Antibody Fv design against Menderavirus aminoacyl-tRNA hydrolase

The starting design is an antibody Fv modelled with both chains against a helix of Menderavirus aminoacyl-tRNA hydrolase and the surface around it.

Target: MKLYTIINSRQPGMLGGVQAGHAIAEMTFHYAQNDWVKDFFMFGQGPFVFLKGPNTHEKMQELFLQIADLIEPLEIPIHGFFEPDLNNTMTAISFIVPTPQELDVKPIHDLFAILDTFHTAR

Starting design: VH: EVQLVQSGAEVKKPGESLKISCKGSGYFYPEDTDAWVRQMPGKGLEWMGMIFIYYGVTRYSPSFQGQVTISADKSITTAYLQWSSLKASDTAMYYCARINDPNKKFSMYWGQGTLVTVSS VL: DIVMTQTPLSSPVTLGQPASISCRSSQSPVEKYERTFLSWLQQRPGQPPRLLIYKISKRASGVPDRFSGSGAGTDFTLKISRVEAEDVGVYYCMQYPKNRLTFGGGTKVEIK

The two are predicted to dock like this:
Amino acid sequence: MKLYTIINSRQPGMLGGVQAGHAIAEMTFHYAQNDWVKDFFMFGQGPFVFLKGPNTHEKMQELFLQIADLIEPLEIPIHGFFEPDLNNTMTAISFIVPTPQELDVKPIHDLFAILDTFHTAR
Amino acid sequence: EVQLVQSGAEVKKPGESLKISCKGSGYFYPEDTDAWVRQMPGKGLEWMGMIFIYYGVTRYSPSFQGQVTISADKSITTAYLQWSSLKASDTAMYYCARINDPNKKFSMYWGQGTLVTVSS
Amino acid sequence: DIVMTQTPLSSPVTLGQPASISCRSSQSPVEKYERTFLSWLQQRPGQPPRLLIYKISKRASGVPDRFSGSGAGTDFTLKISRVEAEDVGVYYCMQYPKNRLTFGGGTKVEIK
């Protein structure tokens, strides 16, 4: 399993890391009882993957909904962080997901087709 | 325990505007959605649309797209259903429902309903 | 779009006898993953709906054990093992794919 965080690309470097930190912390707090979240932390070896996302609030929300619709049937949670100091702009999206090798189903393959379009954040 | 309290019954004339509310109590999760459901007299349940209160994102049933506006104020955990120009055919009971979807045990809470009567 | 068809439309039942309500979905919900959001609602006369059954067969809090849900694929059933006077009302099947509520047409349960 991997923990993905997609960061609004207007948030460079350390600022992006702060937005990712908020999204990850809130996702794990809100969804601590979810089996996917518990399984990820129980086995403790899954990587964190940071991706450069879209640079607008609207495109981040579109991406959030696209991913949410794909993973809903699997009961996988997703969380978006709104930065108050940026007029509640969505600055990060975080979720924990199995790889296609771990779960060979269409929603996961479609999700990774989307994720593969983004570059790793630096 | 989540409780949903809807605004009171409304008696309106055709062409008037209206905004009804659904206020939730208790803690809500970011994935929680508030749905609006119409029930015409003697008829079944019709989904009108929903909003993620936390994200401010709406989805409408095709039958209601452009007919109503759904909005929310997350600071007071309140969803709204709004008409710009009521018709007599809008006479119905309107329910809100809060859905705590599937990252947990599925939960669903219903408001008491708001009766809207539109007549000359 | 998913269409949910309920049968019967009306189910007059003698007090203490069983009732059975069917719901057919036009599409199989997520057949590959064994997880489904097929639910049942009860609406007593003059009251808002309430959740009875979720995830096909799980009873919501406070729901008596005379209510049971079953089904697979596109065919689902709500059973009331022994109908009581308080069970009078309309029962709806429901799904929630992609945050869109889809209701069946309803089945009225009434005492003969």

Nothing here is measured; all structures and outcomes are computed predictions. Binder residues carry H: (heavy) or L: (light), target residues have no prefix, and numbering is sequential along each chain.

H:Tyr55 lies against Phe64, Gly80, Phe82 and Met90, while H:Phe52 and H:Val57 cover Leu65. H:Arg59 forms a salt bridge with Asp69, as L:Arg35 and L:Lys55 do with Glu75. L:Tyr33 rests on Leu74, Val105 and Pro107. Each design is made from, and compared with, the best so far, called the incumbent.

1. H:p.Glu31Arg replaces a CDR-H1 glutamate that touches and hydrogen-bonds to Tyr31. According to the prediction, the binder holds the target about as well as before, so the incumbent stays. The arginine moves to Ile78 and H:Asp101 takes up Tyr31, but L:Lys55 loses its salt bridge. Gains and losses may cancel.

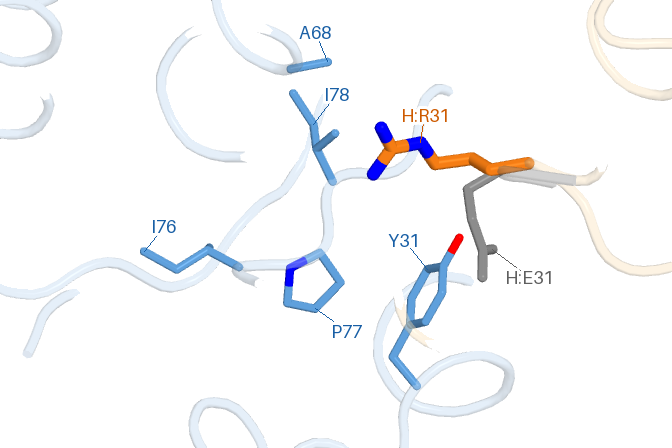
H:p.Glu31Arg near Tyr31 and Ile78, with the old side chain gray, the new one orange and target residues blue. Dashes in these pictures mark polar contacts in a single prediction; the text follows the consensus of the predictions, so the two can differ.

2. H:p.Asp101His changes a CDR-H3 aspartate with no stable target contact. The binder bearing it is predicted to engage more tightly and becomes the incumbent. The histidine lies against Glu72, and H:Glu31 gains a hydrogen bond to His79. Removing a negative charge beside an acidic surface probably helps.

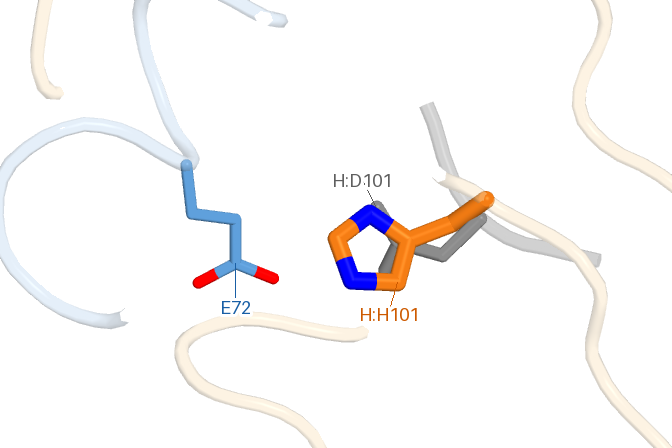
H:p.Asp101His beside Glu72.

3. H:p.Glu31Arg + H:p.Asn100Gly + H:p.Pro102Gln + H:p.Asn103Asp alters CDR-H1 and CDR-H3. H:Glu31 bonds to Tyr31 and His79, H:Asn100 has no lasting contact, H:Pro102 meets Tyr31 and Asn34, and H:Asn103 grazes His30 and Tyr31. The predicted effect is unfavorable. The design cannot be placed reliably, so contacts offer no explanation, though adding glycine and removing proline might loosen the loop.

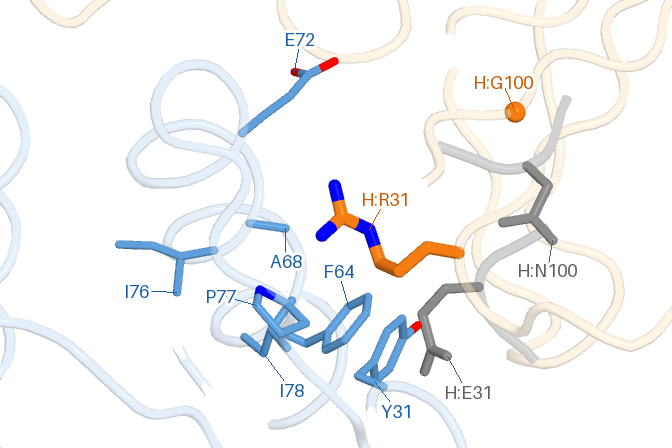
H:p.Glu31Arg + H:p.Asn100Gly with Tyr31, Glu72 and Ile78.

4. H:p.Tyr54Arg + H:p.Arg59Glu + H:p.Asn103Ser + L:p.Tyr96Phe changes the CDR-H2 partners of Phe82 and Asp69, the asparagine skimming His30 and Tyr31, and a CDR-L3 tyrosine brushing Glu72. Computed binding suffers greatly, and no dependable pose emerges. A glutamate facing Asp69 could repel it, but no substitution is isolated.

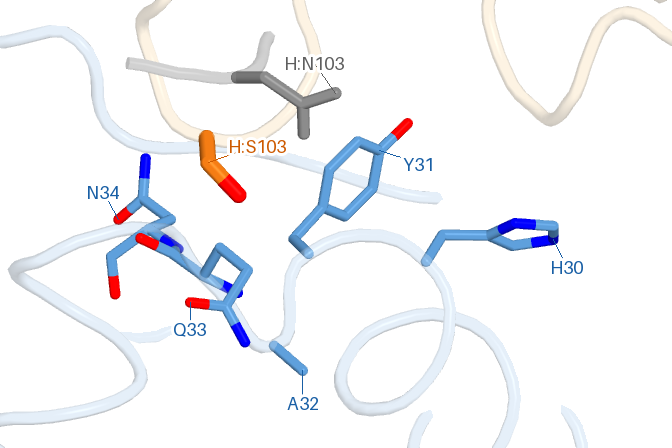
H:p.Asn103Ser laid onto the earlier design's pose, beside His30 through Asn34.

5. H:p.Val57Ile + L:p.Ile56Val enlarges a CDR-H2 residue on Leu65 and trims a CDR-L2 residue with no regular partner. According to the prediction, the pair improves the hold, and both are carried forward. H:Ile57 reaches Gln61 and Phe64, while H:Arg59 settles against Leu65. Fuller hydrophobic packing is plausible, although L:Val56, still out of contact, could contribute indirectly.

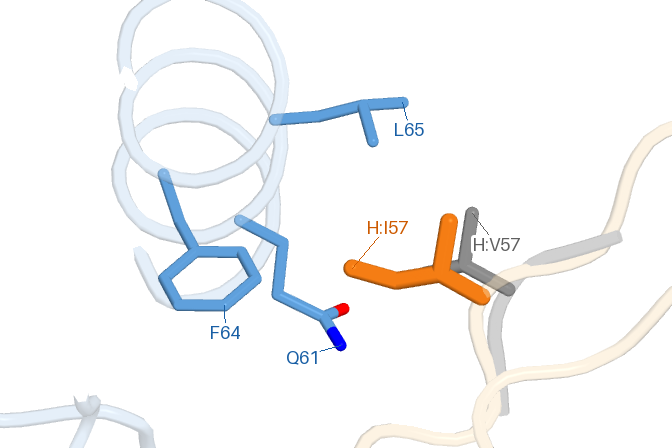
H:p.Val57Ile with Gln61, Phe64 and Leu65.

6. H:p.Glu31Arg + H:p.Thr33Arg + H:p.Pro102Glu + L:p.Lys98Tyr spans CDR-H1, CDR-H3 and CDR-L3. H:Glu31 contacts Tyr31, Ile78 and His79; H:Thr33 has no partner; H:Pro102 meets Tyr31, Asn34 and Pro77; and L:Lys98 meets Asp69 and Glu72. This binder is predicted to engage more tightly than the incumbent and replaces it. H:Arg31 hydrogen-bonds to Tyr31 and the backbone of Glu75 and Ile76, and H:Arg33 forms a salt bridge with Glu72. H:Glu102 and L:Tyr98 rest on Tyr31 and Asp69 respectively. The arginines seem suited to this patch of carboxylates and carbonyls, but credit belongs to the set.

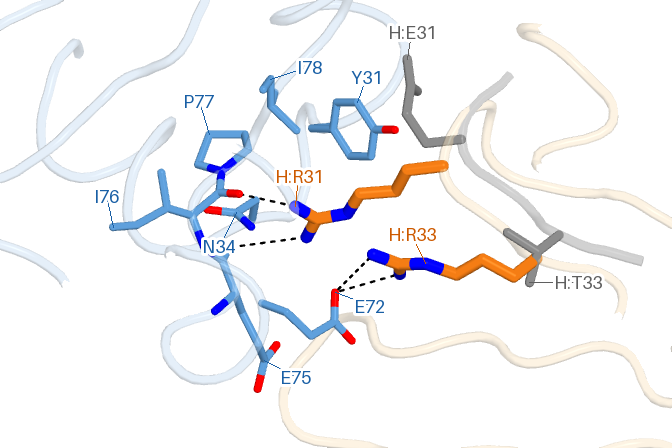
H:p.Glu31Arg + H:p.Thr33Arg with Tyr31, Glu72, Glu75 and Ile76.

7. H:p.Tyr27Asn + L:p.Phe37Pro removes a CDR-H1 ring grazing His30 and a CDR-L1 ring covering Glu72 and Pro73. The modelled effect is unfavorable. Neither replacement keeps contact. Lost phenylalanine packing is a likely cause, and proline may also distort its loop, though the substitutions are not separated.

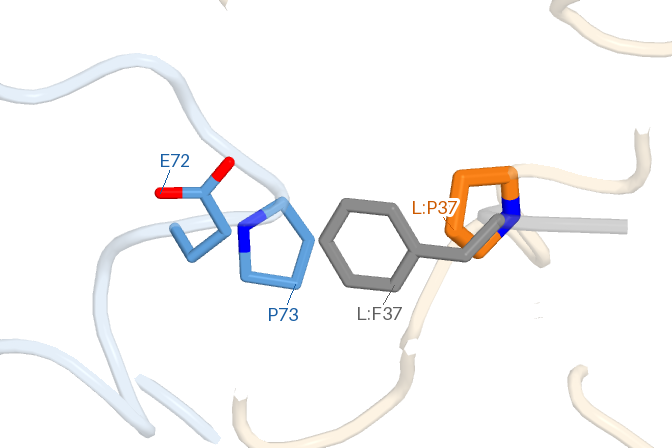
L:p.Phe37Pro with Glu72 and Pro73.

8. H:p.Lys104Gly removes a CDR-H3 side chain salt-bridged to Asp35, at a position whose backbone bonds to Glu75. Predicted binding suffers. The backbone bond survives, but the salt bridge goes and H:Glu102 leaves Tyr31. The charge pair probably matters, and glycine may add unhelpful flexibility.

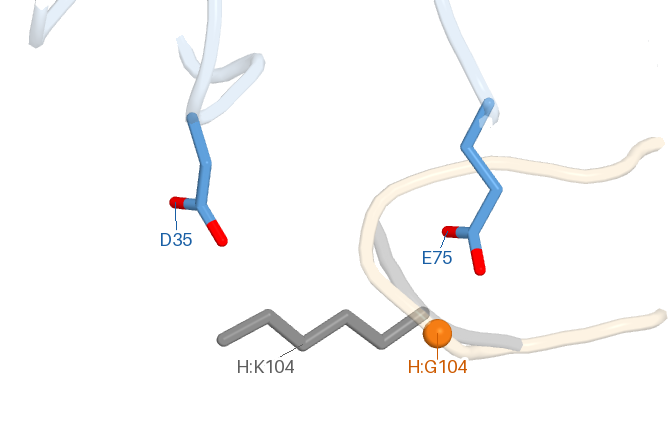
H:p.Lys104Gly with Asp35 and Glu75.

9. H:p.Asn103Tyr puts a ring at a CDR-H3 position whose backbone bonds to Glu75. According to the prediction, the binder becomes far worse at holding the target. The tyrosine gains Asn34 and Asp35, yet H:Tyr29 leaves Tyr31 and H:Arg31 loses its bonds to Tyr31 and Glu75. The added bulk appears to unseat neighbouring CDR-H1.

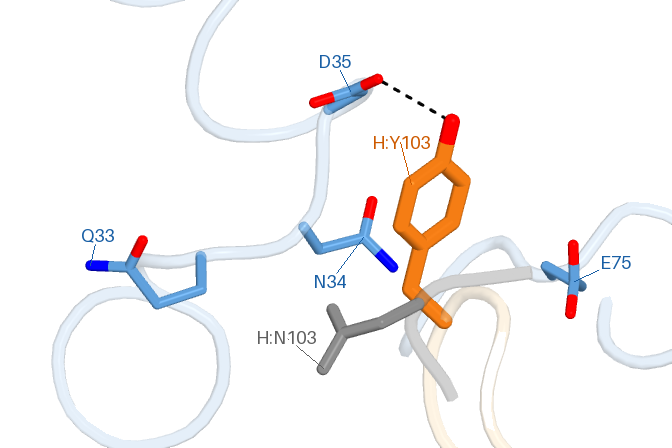
H:p.Asn103Tyr with Asn34, Asp35 and Glu75.

10. H:p.Asn103Ala + L:p.Tyr33Val shrinks that same Glu75 partner and the CDR-L1 tyrosine lying across Pro73, Leu74, Val105 and Pro107. The binder is expected to engage far less tightly than the incumbent. Neither new residue holds a contact, and H:Arg31 and H:Lys104 lose their bonds to Glu75. An uncovered hydrophobic patch and disturbed heavy-chain loops may both contribute.

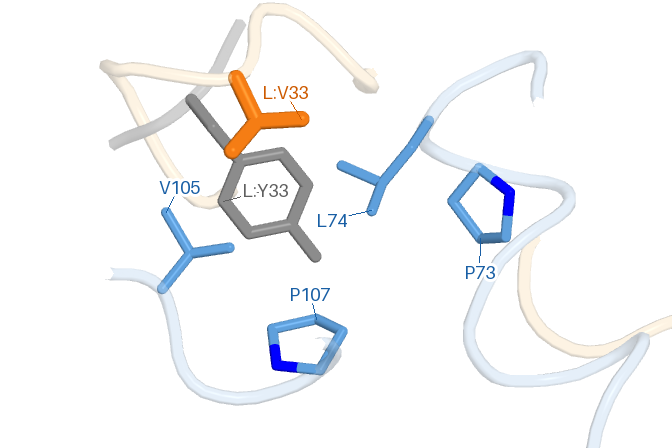
L:p.Tyr33Val with Pro73, Leu74, Val105 and Pro107.

11. H:p.Arg31Lys keeps the charge of the residue linking Tyr31 to the backbone of Glu75 and Ile76. The computed effect is unfavorable. Lysine touches Tyr31 but makes none of those hydrogen bonds. Charge alone seems insufficient here: arginine's broad guanidinium can span neighbouring carbonyls more readily than lysine's amine.

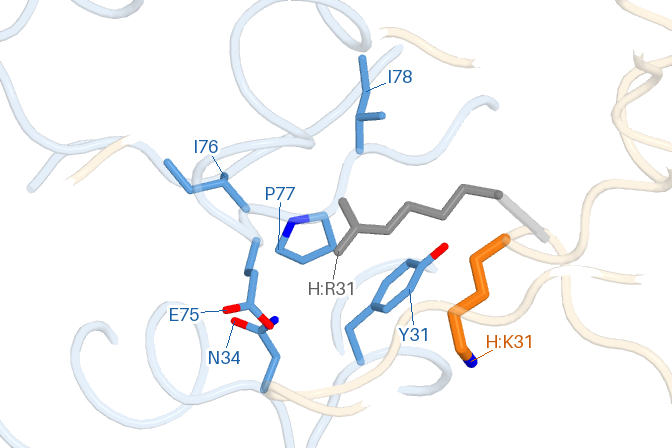
H:p.Arg31Lys with Tyr31, Glu75 and Ile76.

12. H:p.Ile57Val + L:p.Arg35Leu shortens the residue on Gln61, Phe64 and Leu65 and replaces a CDR-L1 arginine bonded to the Pro73 backbone. Modelled binding suffers. Valine misses Phe64, leucine finds no partner, and L:Phe37 leaves Glu72. Thinner packing, the missing hydrogen bond or both could be responsible.

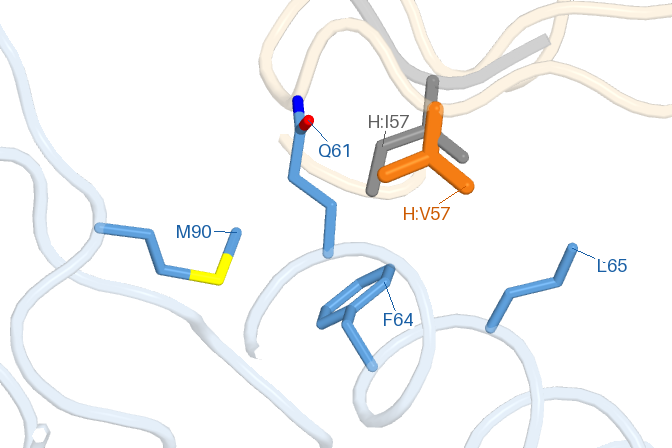
H:p.Ile57Val with Gln61, Phe64 and Leu65.

13. H:p.Tyr29Ser + L:p.Arg35Lys changes a CDR-H1 ring on Tyr31 and the same arginine bonded to Pro73. According to the prediction, the hold weakens. Lysine retains a link to Pro73 through its own backbone and touches Glu75, but serine loses Tyr31, and H:Arg31 and H:His101 shed hydrogen bonds. The ring may brace that network, though its role is not isolated.

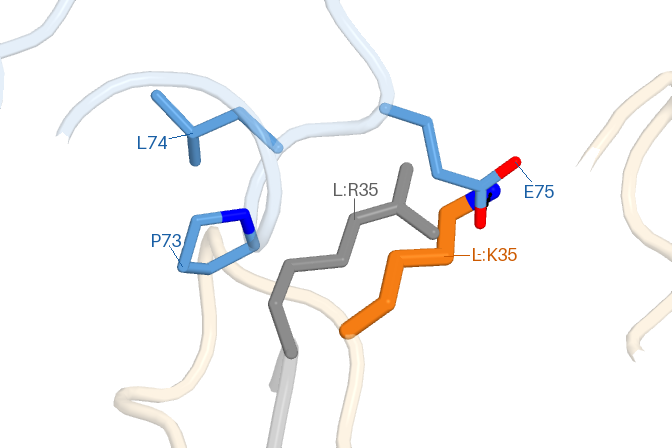
L:p.Arg35Lys with Pro73, Leu74 and Glu75.

14. H:p.His101Tyr replaces the histidine that now touches Glu75 and bonds to both the side chain and backbone of Glu72. The resulting binder is predicted to engage less tightly than the incumbent. Tyrosine keeps only Glu75, to which H:Arg31 loses its bond. The compact imidazole probably suits Glu72 better than either a long phenol or the original acid.

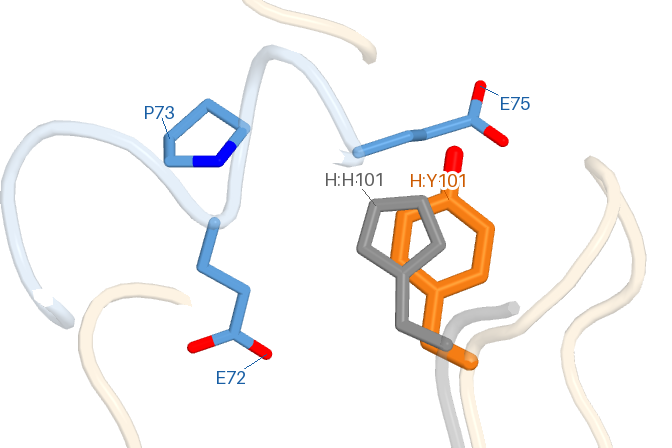
H:p.His101Tyr with Glu72, Pro73 and Glu75.

15. H:p.Tyr29Trp + L:p.Tyr33Arg exchanges the tyrosines lying on Tyr31 and on the hydrophobic patch around Leu74. The predicted effect is unfavorable. Tryptophan shifts to His30, and arginine makes no lasting contact. A charged group is probably a poor cover for that patch, although the tryptophan may share responsibility.

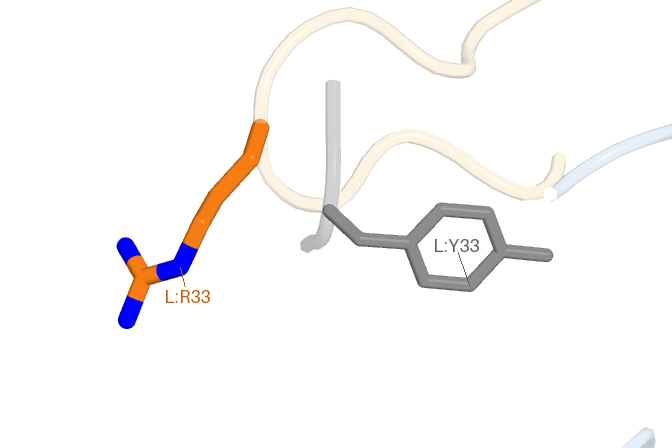
L:p.Tyr33Arg, with the old binder laid onto the new pose and no target residue near enough to draw.

16. H:p.Arg31Tyr places a ring where arginine bonds to Tyr31, Glu75 and Ile76. Predicted binding suffers. The tyrosine lies against Tyr31 without those bonds, and H:His101 and H:Asn103 also lose hydrogen bonds. As with lysine, packing alone apparently cannot replace the guanidinium.

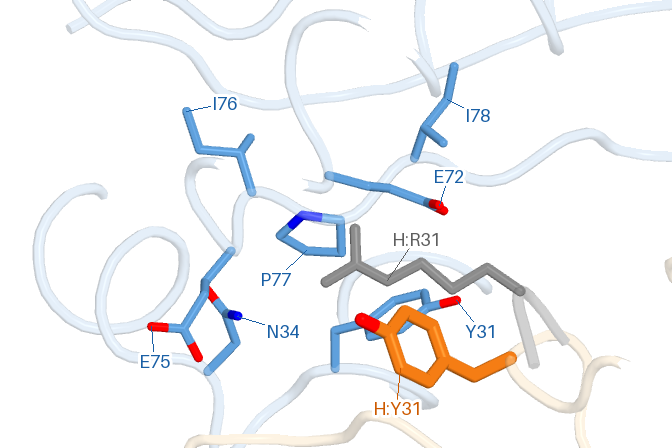
H:p.Arg31Tyr with Tyr31, Glu75 and Ile76.

Design 6 is the best overall, carrying H:p.Glu31Arg + H:p.Thr33Arg + H:p.Val57Ile + H:p.Asp101His + H:p.Pro102Glu + L:p.Ile56Val + L:p.Lys98Tyr. It is predicted to bind far better than the start, with moderate confidence in the modelled interface.

Final design: VH: EVQLVQSGAEVKKPGESLKISCKGSGYFYPRDRDAWVRQMPGKGLEWMGMIFIYYGITRYSPSFQGQVTISADKSITTAYLQWSSLKASDTAMYYCARINHENKKFSMYWGQGTLVTVSS VL: DIVMTQTPLSSPVTLGQPASISCRSSQSPVEKYERTFLSWLQQRPGQPPRLLIYKVSKRASGVPDRFSGSGAGTDFTLKISRVEAEDVGVYYCMQYPYNRLTFGGGTKVEIK

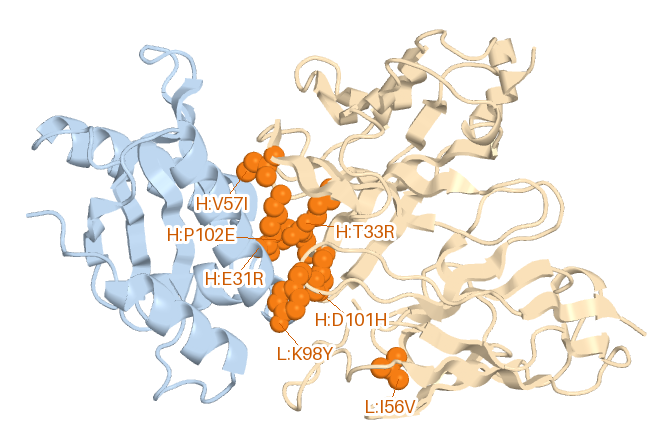
The final complex, with the target pale blue, the binder pale orange and side chains that differ from the start as orange spheres.

The predictions favor hydrogen-bond donors and positive charge along the target's acidic surface: histidine at H:101 for Glu72, lysine at H:104 for Asp35, and arginine at H:31 for the Glu75 and Ile76 backbone. That arginine brings no gain alone in the starting design, so it is best kept with the substitutions that accompany it in design 6, including H:Arg33 opposite Glu72.

Around this polar centre, they favor isoleucine at H:57 on Phe64 and Leu65, and aromatic rings at H:Tyr29, L:Tyr33 and L:Phe37, with L:Arg35 bonding to Pro73; all of these rest on paired substitutions. H:Tyr55 is extensively engaged but untested. The predictions argue against replacing H:Asn103, especially with a bulky ring, and against glycine at H:104. More tentatively, they disfavor an acid facing Asp69 and a small or charged residue over the Leu74 patch.